# Design review: a minibinder for S-adenosylmethionine decarboxylase proenzyme

Target, S-adenosylmethionine decarboxylase proenzyme from a Dehalococcoidia bacterium: MPKELSLHLLIDGSFGDINKMYDQDALANFLREYPSTLGMNIIHGPVVLPYSAPNPLDSGISGFVVIAESHISVHTFPERNYINIDIFSCRSFDSDKAISDIKAFFSLQTIKSWLVERGLEYLDQNPDGPSNTNQLDAAVNTN

Starting binder, 65 residues: GIAVEPLIVRLPDADDPGRIKEIPIRVRQLDPDGRGLSDAELQRIARAVAAAYYFEAAMRRLRRQ

The predicted pose of the binder on its target:
Amino acid sequence: MPKELSLHLLIDGSFGDINKMYDQDALANFLREYPSTLGMNIIHGPVVLPYSAPNPLDSGISGFVVIAESHISVHTFPERNYINIDIFSCRSFDSDKAISDIKAFFSLQTIKSWLVERGLEYLDQNPDGPSNTNQLDAAVNTN
Amino acid sequence: GIAVEPLIVRLPDADDPGRIKEIPIRVRQLDPDGRGLSDAELQRIARAVAAAYYFEAAMRRLRRQ
Repeated sequence: MPKELSLHLLIDGSFGDINKMYDQDALANFLREYPSTLGMNIIHGPVVLPYSAPNPLDSGISGFVVIAESHISVHTFPERNYINIDIFSCRSFDSDKAISDIKAFFSLQTIKSWLVERGLEYLDQNPDGPSNTNQLDAAVNTN
Repeated sequence: GIAVEPLIVRLPDADDPGRIKEIPIRVRQLDPDGRGLSDAELQRIARAVAAAYYFEAAMRRLRRQ
């Protein structure tokens, strides 16, 4: 079986359908039904958890679904009209389709997205290694 | 066009937090009139890579059980 890069699509969206951002059932149905349209098969979930923060601007819904060594996560902040979606997969998927589908489902007016490729050391796509590559410290001791 | 930027994300090793795990990545902007990634965008990406890394580590532990 040929190896593929792990892909991680990051989507930050704003000015969308606030009612869906408050709607636990809509989010659960999205997480349950959408992965198959990208060729992904669920092994656990969805899990959808509402969060009522002391500051309502931080309130929203977090949800995720597990796909074999992969995941899709959604975090909504309806009082900010903002949504954060991550799609991580051990296999390639149609990221342009995912962006379009998510924009349509949440009616997002503003989108930023990045595709992160990981697993480069297994595929020899970077045979000299990551020398002279920018280094990012992601280590945050959060409580 | 497609812009591709190779990066290394450094974070505590999931199995030995006293050691640093280095994760080589490539980042492609999907709205490609950008001239590179801002510091804020790099941190957003680094946090996402970290979350995925620790999620994978947790899944490995669950599957061993």

The starting binder's second strand paired with the target's backbone at Leu115 and Glu117, laying side chains over Trp114, Val116 and Arg118. Its first strand ran along the target's loop from Thr133 to Ala138, and its helix crossed target residues Leu10, Asp12, His71 and Phe88. All structures and binding outcomes here were computed, not measured. Each round modified the best design so far, the incumbent.

## 1. Pro6 to Asp

Following Pro6 to Asp, the binder was predicted to bind more tightly, and the substitution was kept. In the first strand, proline had only grazed target Thr133 and Asn134; aspartate grazed these and Tyr122. Elsewhere, binder Arg26 lost its salt bridge to target Glu117. The contacts did not explain the gain, though removing proline may have suited the strand's backbone.

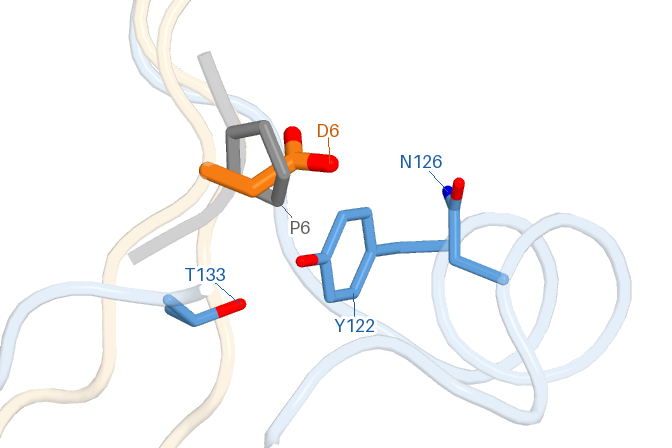
Pro6 to Asp near target Tyr122, Asn126 and Thr133, with the old side chain gray, the new one orange and target residues blue. Here and below, any dashes link polar atoms that lie close in one sampled model; the description keeps to bonds found in a majority of the models.

## 2. Ile25 to Asp

Compared with the incumbent, the binder carrying Ile25 to Asp showed a large loss of predicted affinity. In the second strand, isoleucine had rested on target Val116 and Arg118, its backbone hydrogen-bonded to Tyr122. The variant could not be placed reliably, probably because a charge is costly to bury against that nonpolar patch.

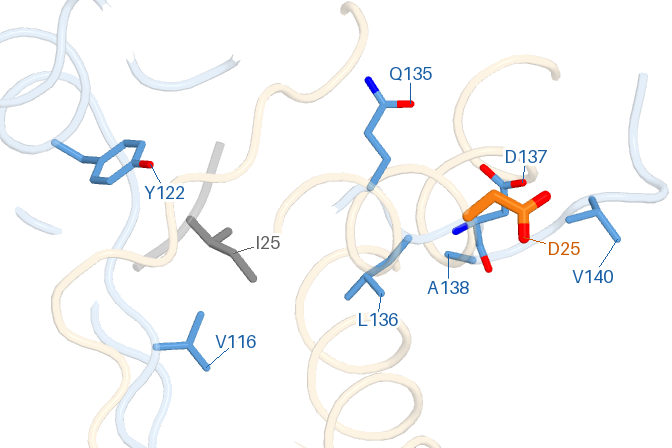
Ile25 to Asp, laid onto the earlier pose, near target Val116, Tyr122 and Leu136.

## 3. Arg26 to Asp

With Arg26 to Asp, predicted binding suffered. The second strand kept its backbone hydrogen bond to target Glu117, but arginine's contact with Tyr122 disappeared and the new carboxylate lay close to that of Glu117. Repulsion between the acids was a likely contributor.

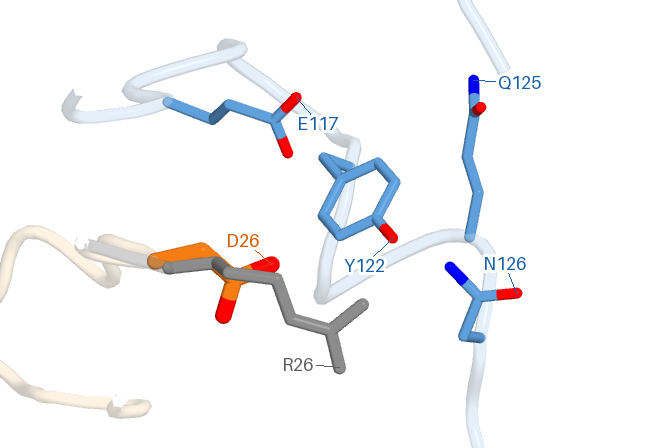
Arg26 to Asp beside target Glu117 and Tyr122.

## 4. Ile25 to Phe

The model suggested that Ile25 to Phe did not appreciably affect recognition of the target. Phenylalanine covered target Val116 and Arg118 as isoleucine had, although the backbone bond to Tyr122 was lost. Set beside round 2, this implied that hydrophobic character mattered more than exact shape. The incumbent kept isoleucine.

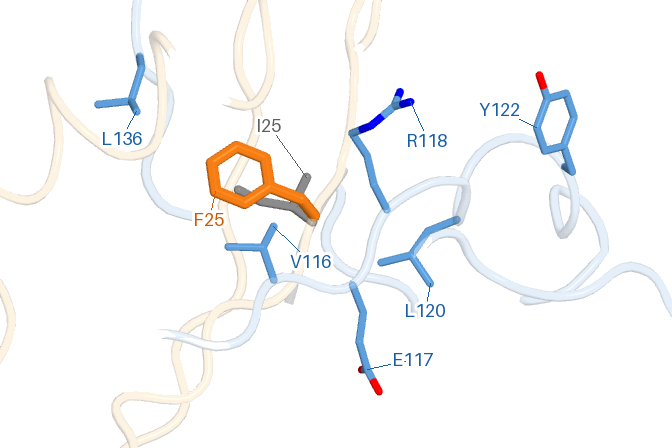
Ile25 to Phe near target Val116, Arg118 and Tyr122.

## 5. Gln43 to Asn and Arg63 to Asn

After Gln43 to Asn and Arg63 to Asn, the binder was expected to bind about as tightly as the incumbent, which stayed. Helix position 43 had no lasting target contact with either side chain. Asn63 gave up arginine's packing and salt bridge with target Glu69, suggesting that this pairing near the helix end contributed little.

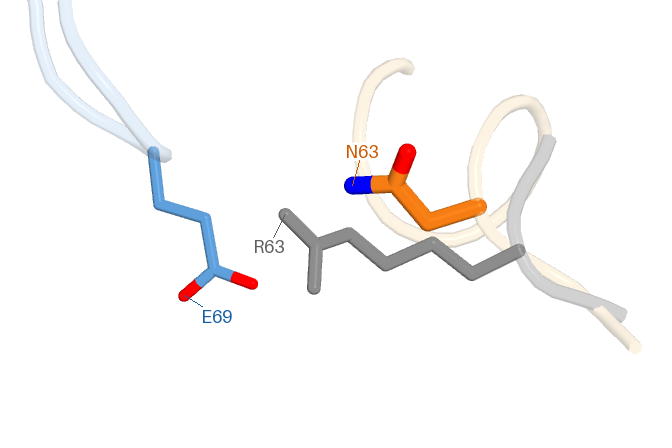
Arg63 to Asn near target Glu69.

## 6. Val9 to Phe

The binder carrying Val9 to Phe showed essentially no change in predicted affinity and was not adopted. In the first strand, the ring settled against target Leu136 and Ala138, which valine had merely brushed. However, binder Leu7 lost contact with Leu136, so one hydrophobic contact may simply have replaced another.

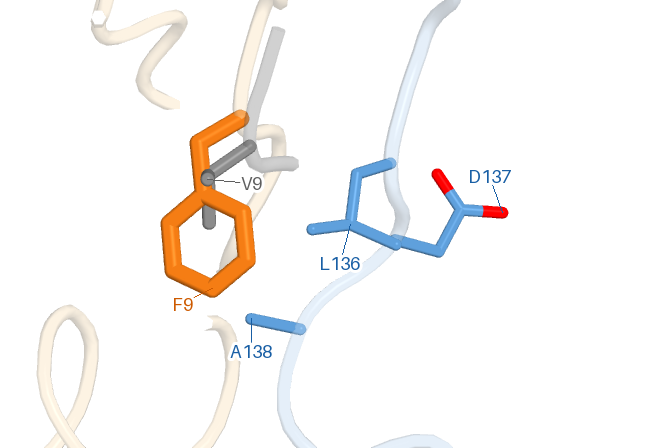
Val9 to Phe beside target Leu136, Asp137 and Ala138.

## 7. Leu7 to Asn and Ile23 to Ser

On substituting Leu7 to Asn and Ile23 to Ser, modelled binding suffered. Leucine had lain against target Asn134 and Leu136, whereas asparagine held no stable contact. Position 23 only skimmed target Arg118, before and after. The pose shifted, and binder Arg10 lost its backbone bond to target Ala138. A loosened first strand was plausible, but neither substitution was tested alone.

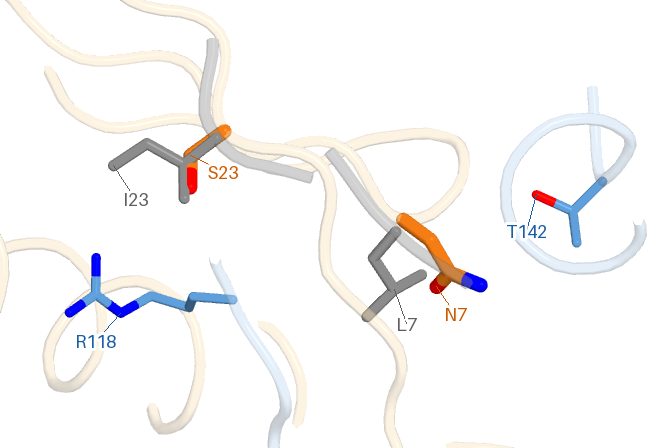
Leu7 to Asn and Ile23 to Ser, with the old binder laid onto the new pose, showing target Arg118 and Thr142.

## 8. Ile25 to Lys and Ala52 to Tyr

The model suggested that Ile25 to Lys with Ala52 to Tyr severely hindered recognition. No dependable pose emerged. Lysine put a charge where isoleucine had covered target Val116 and Arg118, echoing round 2. Tyrosine added bulk where the helix's alanine had met target Phe88. Either or both could have disrupted the fit.

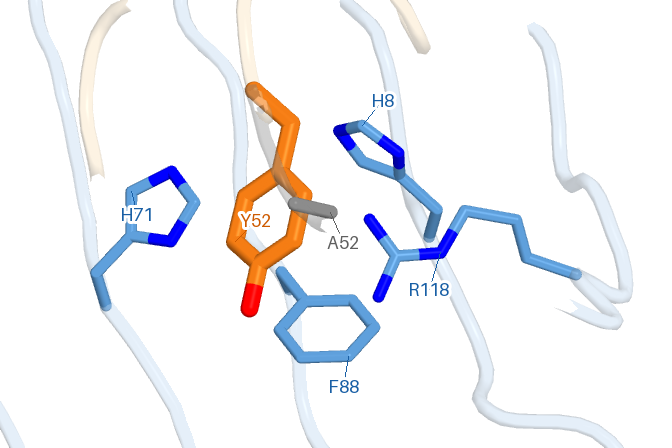
Ala52 to Tyr near target His8, His71, Phe88 and Arg118.

## 9. Arg26 to Leu and Tyr53 to Pro

Following Arg26 to Leu and Tyr53 to Pro, the binder was predicted to bind far less tightly. Leu26 preserved the backbone bond to target Glu117 and packed against Glu117 and Tyr122. Tyr53 had hardly reached target Arg118, but with proline there, nearby binder Glu56 lost its salt bridge to that residue. Proline distorts helices, making it the likelier cause, though the pairing left this unproven.

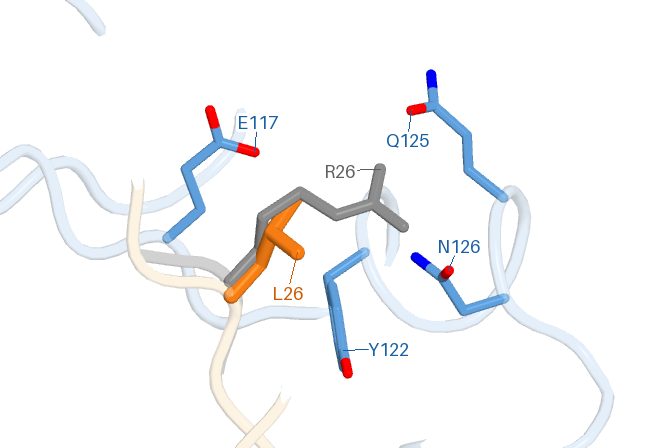
Arg26 to Leu beside target Glu117 and Tyr122.

## 10. Glu5 to Val and Val27 to Met

Relative to the incumbent, the binder carrying Glu5 to Val and Val27 to Met lost predicted affinity. Valine could not reproduce glutamate's hydrogen bond from the first strand to target Asn134. Met27 still leaned on target Trp114, but methionine is more flexible and less strand-favoring than valine. Either change might have accounted for the loss.

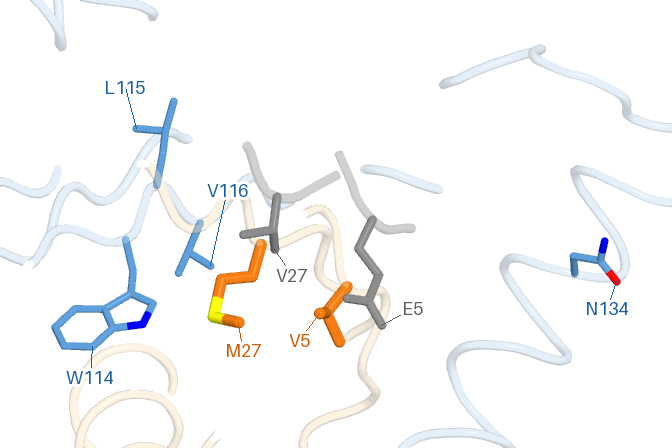
Val27 to Met and Glu5 to Val, with target Trp114, Val116 and Asn134.

## 11. Glu56 to Gln

With Glu56 to Gln, computed binding was essentially unaffected, and the incumbent stayed. This helix position still touched target Phe88, and a hydrogen bond replaced its salt bridge to Arg118. A neutral polar partner apparently served that arginine about as well as an acid.

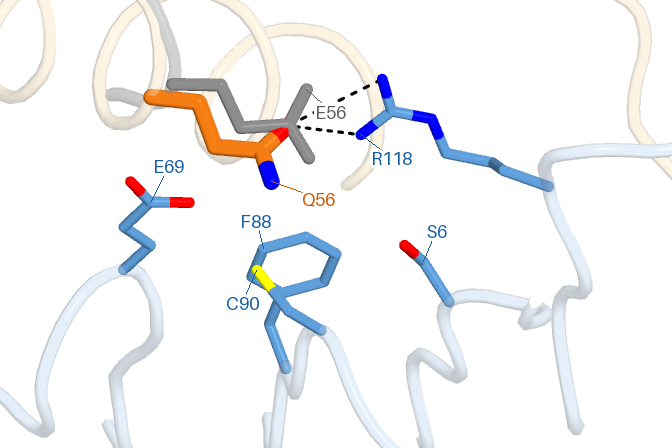
Glu56 to Gln near target Phe88 and Arg118.

## 12. Pro12 to Ile and Phe55 to Leu

The model suggested that Pro12 to Ile with Phe55 to Leu left recognition about the same, so neither was kept. The pose moved. First-strand position 12 traded packing on target Thr142 for a glancing contact with Val140, while helix position 55 exchanged target Val66, Glu69 and Ser70 for His71. Neither original set of contacts appeared essential.

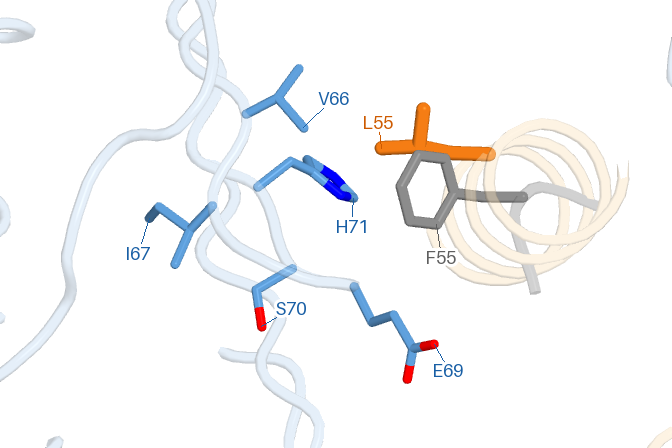
Phe55 to Leu near target Val66, Glu69, Ser70 and His71.

## 13. Leu30 to Asp and Ala52 to Asp

After Leu30 to Asp and Ala52 to Asp, the binder was expected to bind more tightly and became the incumbent. Asp52 retained alanine's contact with target Phe88, reached His71 and formed a salt bridge with Arg118. Asp30, in the second strand, lost leucine's backbone bond to target Ser113 and only grazed Lys112. Charge complementarity at position 52 was an attractive explanation, but it was not isolated.

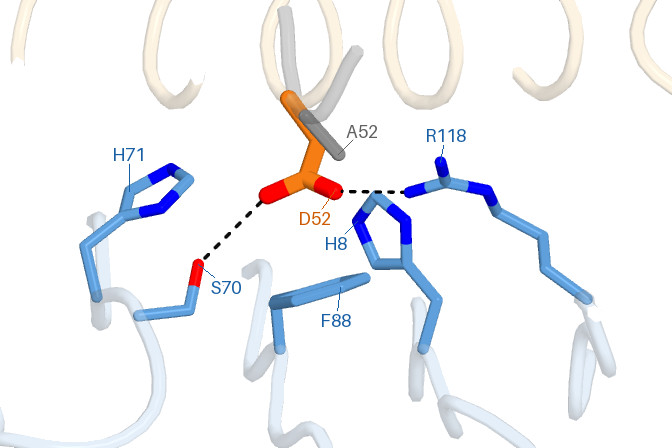
Ala52 to Asp among target His8, His71, Phe88 and Arg118.

## 14. Ala48 to Phe and Phe55 to Ala

The binder carrying Ala48 to Phe and Phe55 to Ala showed a steep drop in predicted affinity. Phe48 kept alanine's contact with target Leu10 and extended to Asp86, while Ala55 no longer reached Val66 or His71. Binder Arg44 also lost its contacts with target Ile11 and Asn84. The ring at 48 may have crowded the helix off the target's sheet, though the two effects could not be separated.

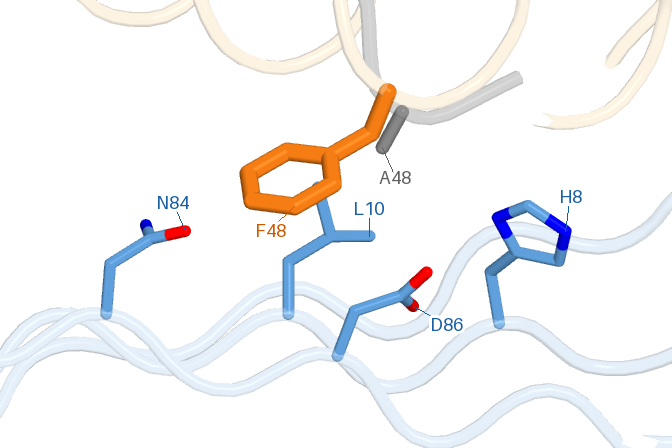
Ala48 to Phe near target Leu10, Asn84 and Asp86.

## 15. Gln29 to Tyr and Phe55 to His

On substituting Gln29 to Tyr and Phe55 to His, predicted binding improved, and both were carried forward. In the second strand, Tyr29 gave up glutamine's hydrogen bond to target Lys112 but stayed against Trp114, where an aromatic ring could pack well. His55 left target Val66 and His71 without finding a steady partner, which argued that losing those contacts did not alone explain round 14.

The pose shifted as well: binder Glu41 and Arg63 regained salt bridges to target Lys112 and Glu69, and binder Ile45 reached target Val116. Neither substitution could be credited individually.

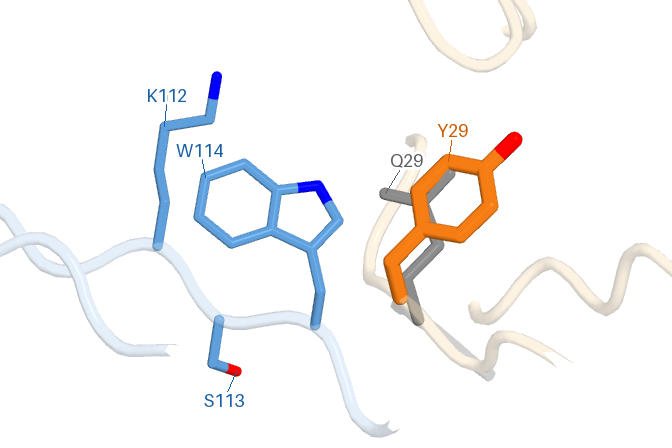
Gln29 to Tyr beside target Lys112, Ser113 and Trp114.

## 16. Leu37 to Ile and Glu56 to Arg

The model suggested that Leu37 to Ile with Glu56 to Arg hindered recognition. Loop position 37 scarcely touched target Trp114 in either form. Arg56 hydrogen-bonded to target Ser6 and met Cys90, but replaced the salt bridge to Arg118 with a close approach of positive charges. Since neutral glutamine had been tolerated, repulsion seemed a likelier cause than the missing bridge.

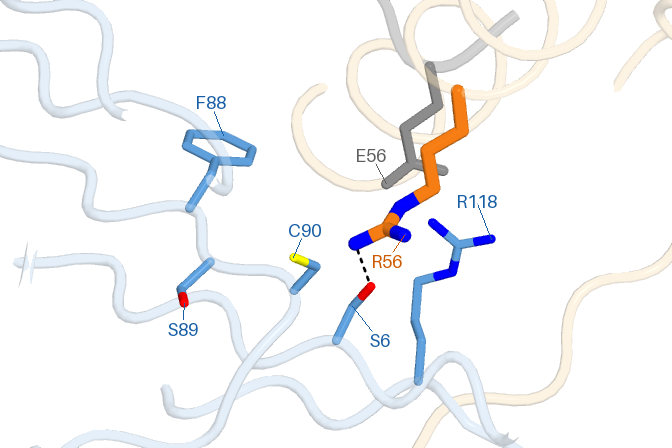
Glu56 to Arg near target Ser6, Cys90 and Arg118.

## The resulting design

The best design came from round 15 and carried Asp6, Tyr29, Asp30, Asp52 and His55. Its interface was modelled with confidence, and it was predicted to bind far better than the starting binder.

Final sequence: GIAVEDLIVRLPDADDPGRIKEIPIRVRYDDPDGRGLSDAELQRIARAVAADYYHEAAMRRLRRQ

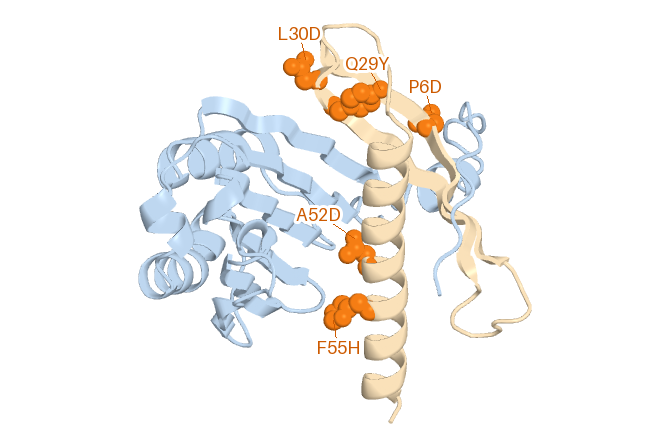
The whole final complex, with the target pale blue, the binder pale orange and side chains that differ from the start as orange spheres.

## What this target wants

The predictions favored a binder strand paired with target Leu115 and Glu117 through the backbones of positions 28 and 26. Position 25 needed a hydrophobic side chain over target Val116, with isoleucine and phenylalanine both serving. Binder Val27, Tyr29 and Ile45 covered target Trp114, and Leu7 met target Leu136, though their individual contributions remained untested.

Along the helix, the predictions favored complementary charge: binder Glu41 by target Lys112, Arg44 by target Asp12, and an acid or neutral amide at 56 by target Arg118. The best design also had a small residue at 48 and aspartate at 52, which finished hydrogen-bonded to target His8 and against Phe88. Contacts from binder positions 55 and 63 appeared dispensable.

The clearest predicted liabilities were an acid at binder position 25 or 26. Lysine at 25, arginine at 56, proline within the helix and large rings at 48 or 52 also looked worth avoiding, although each was seen only alongside another substitution.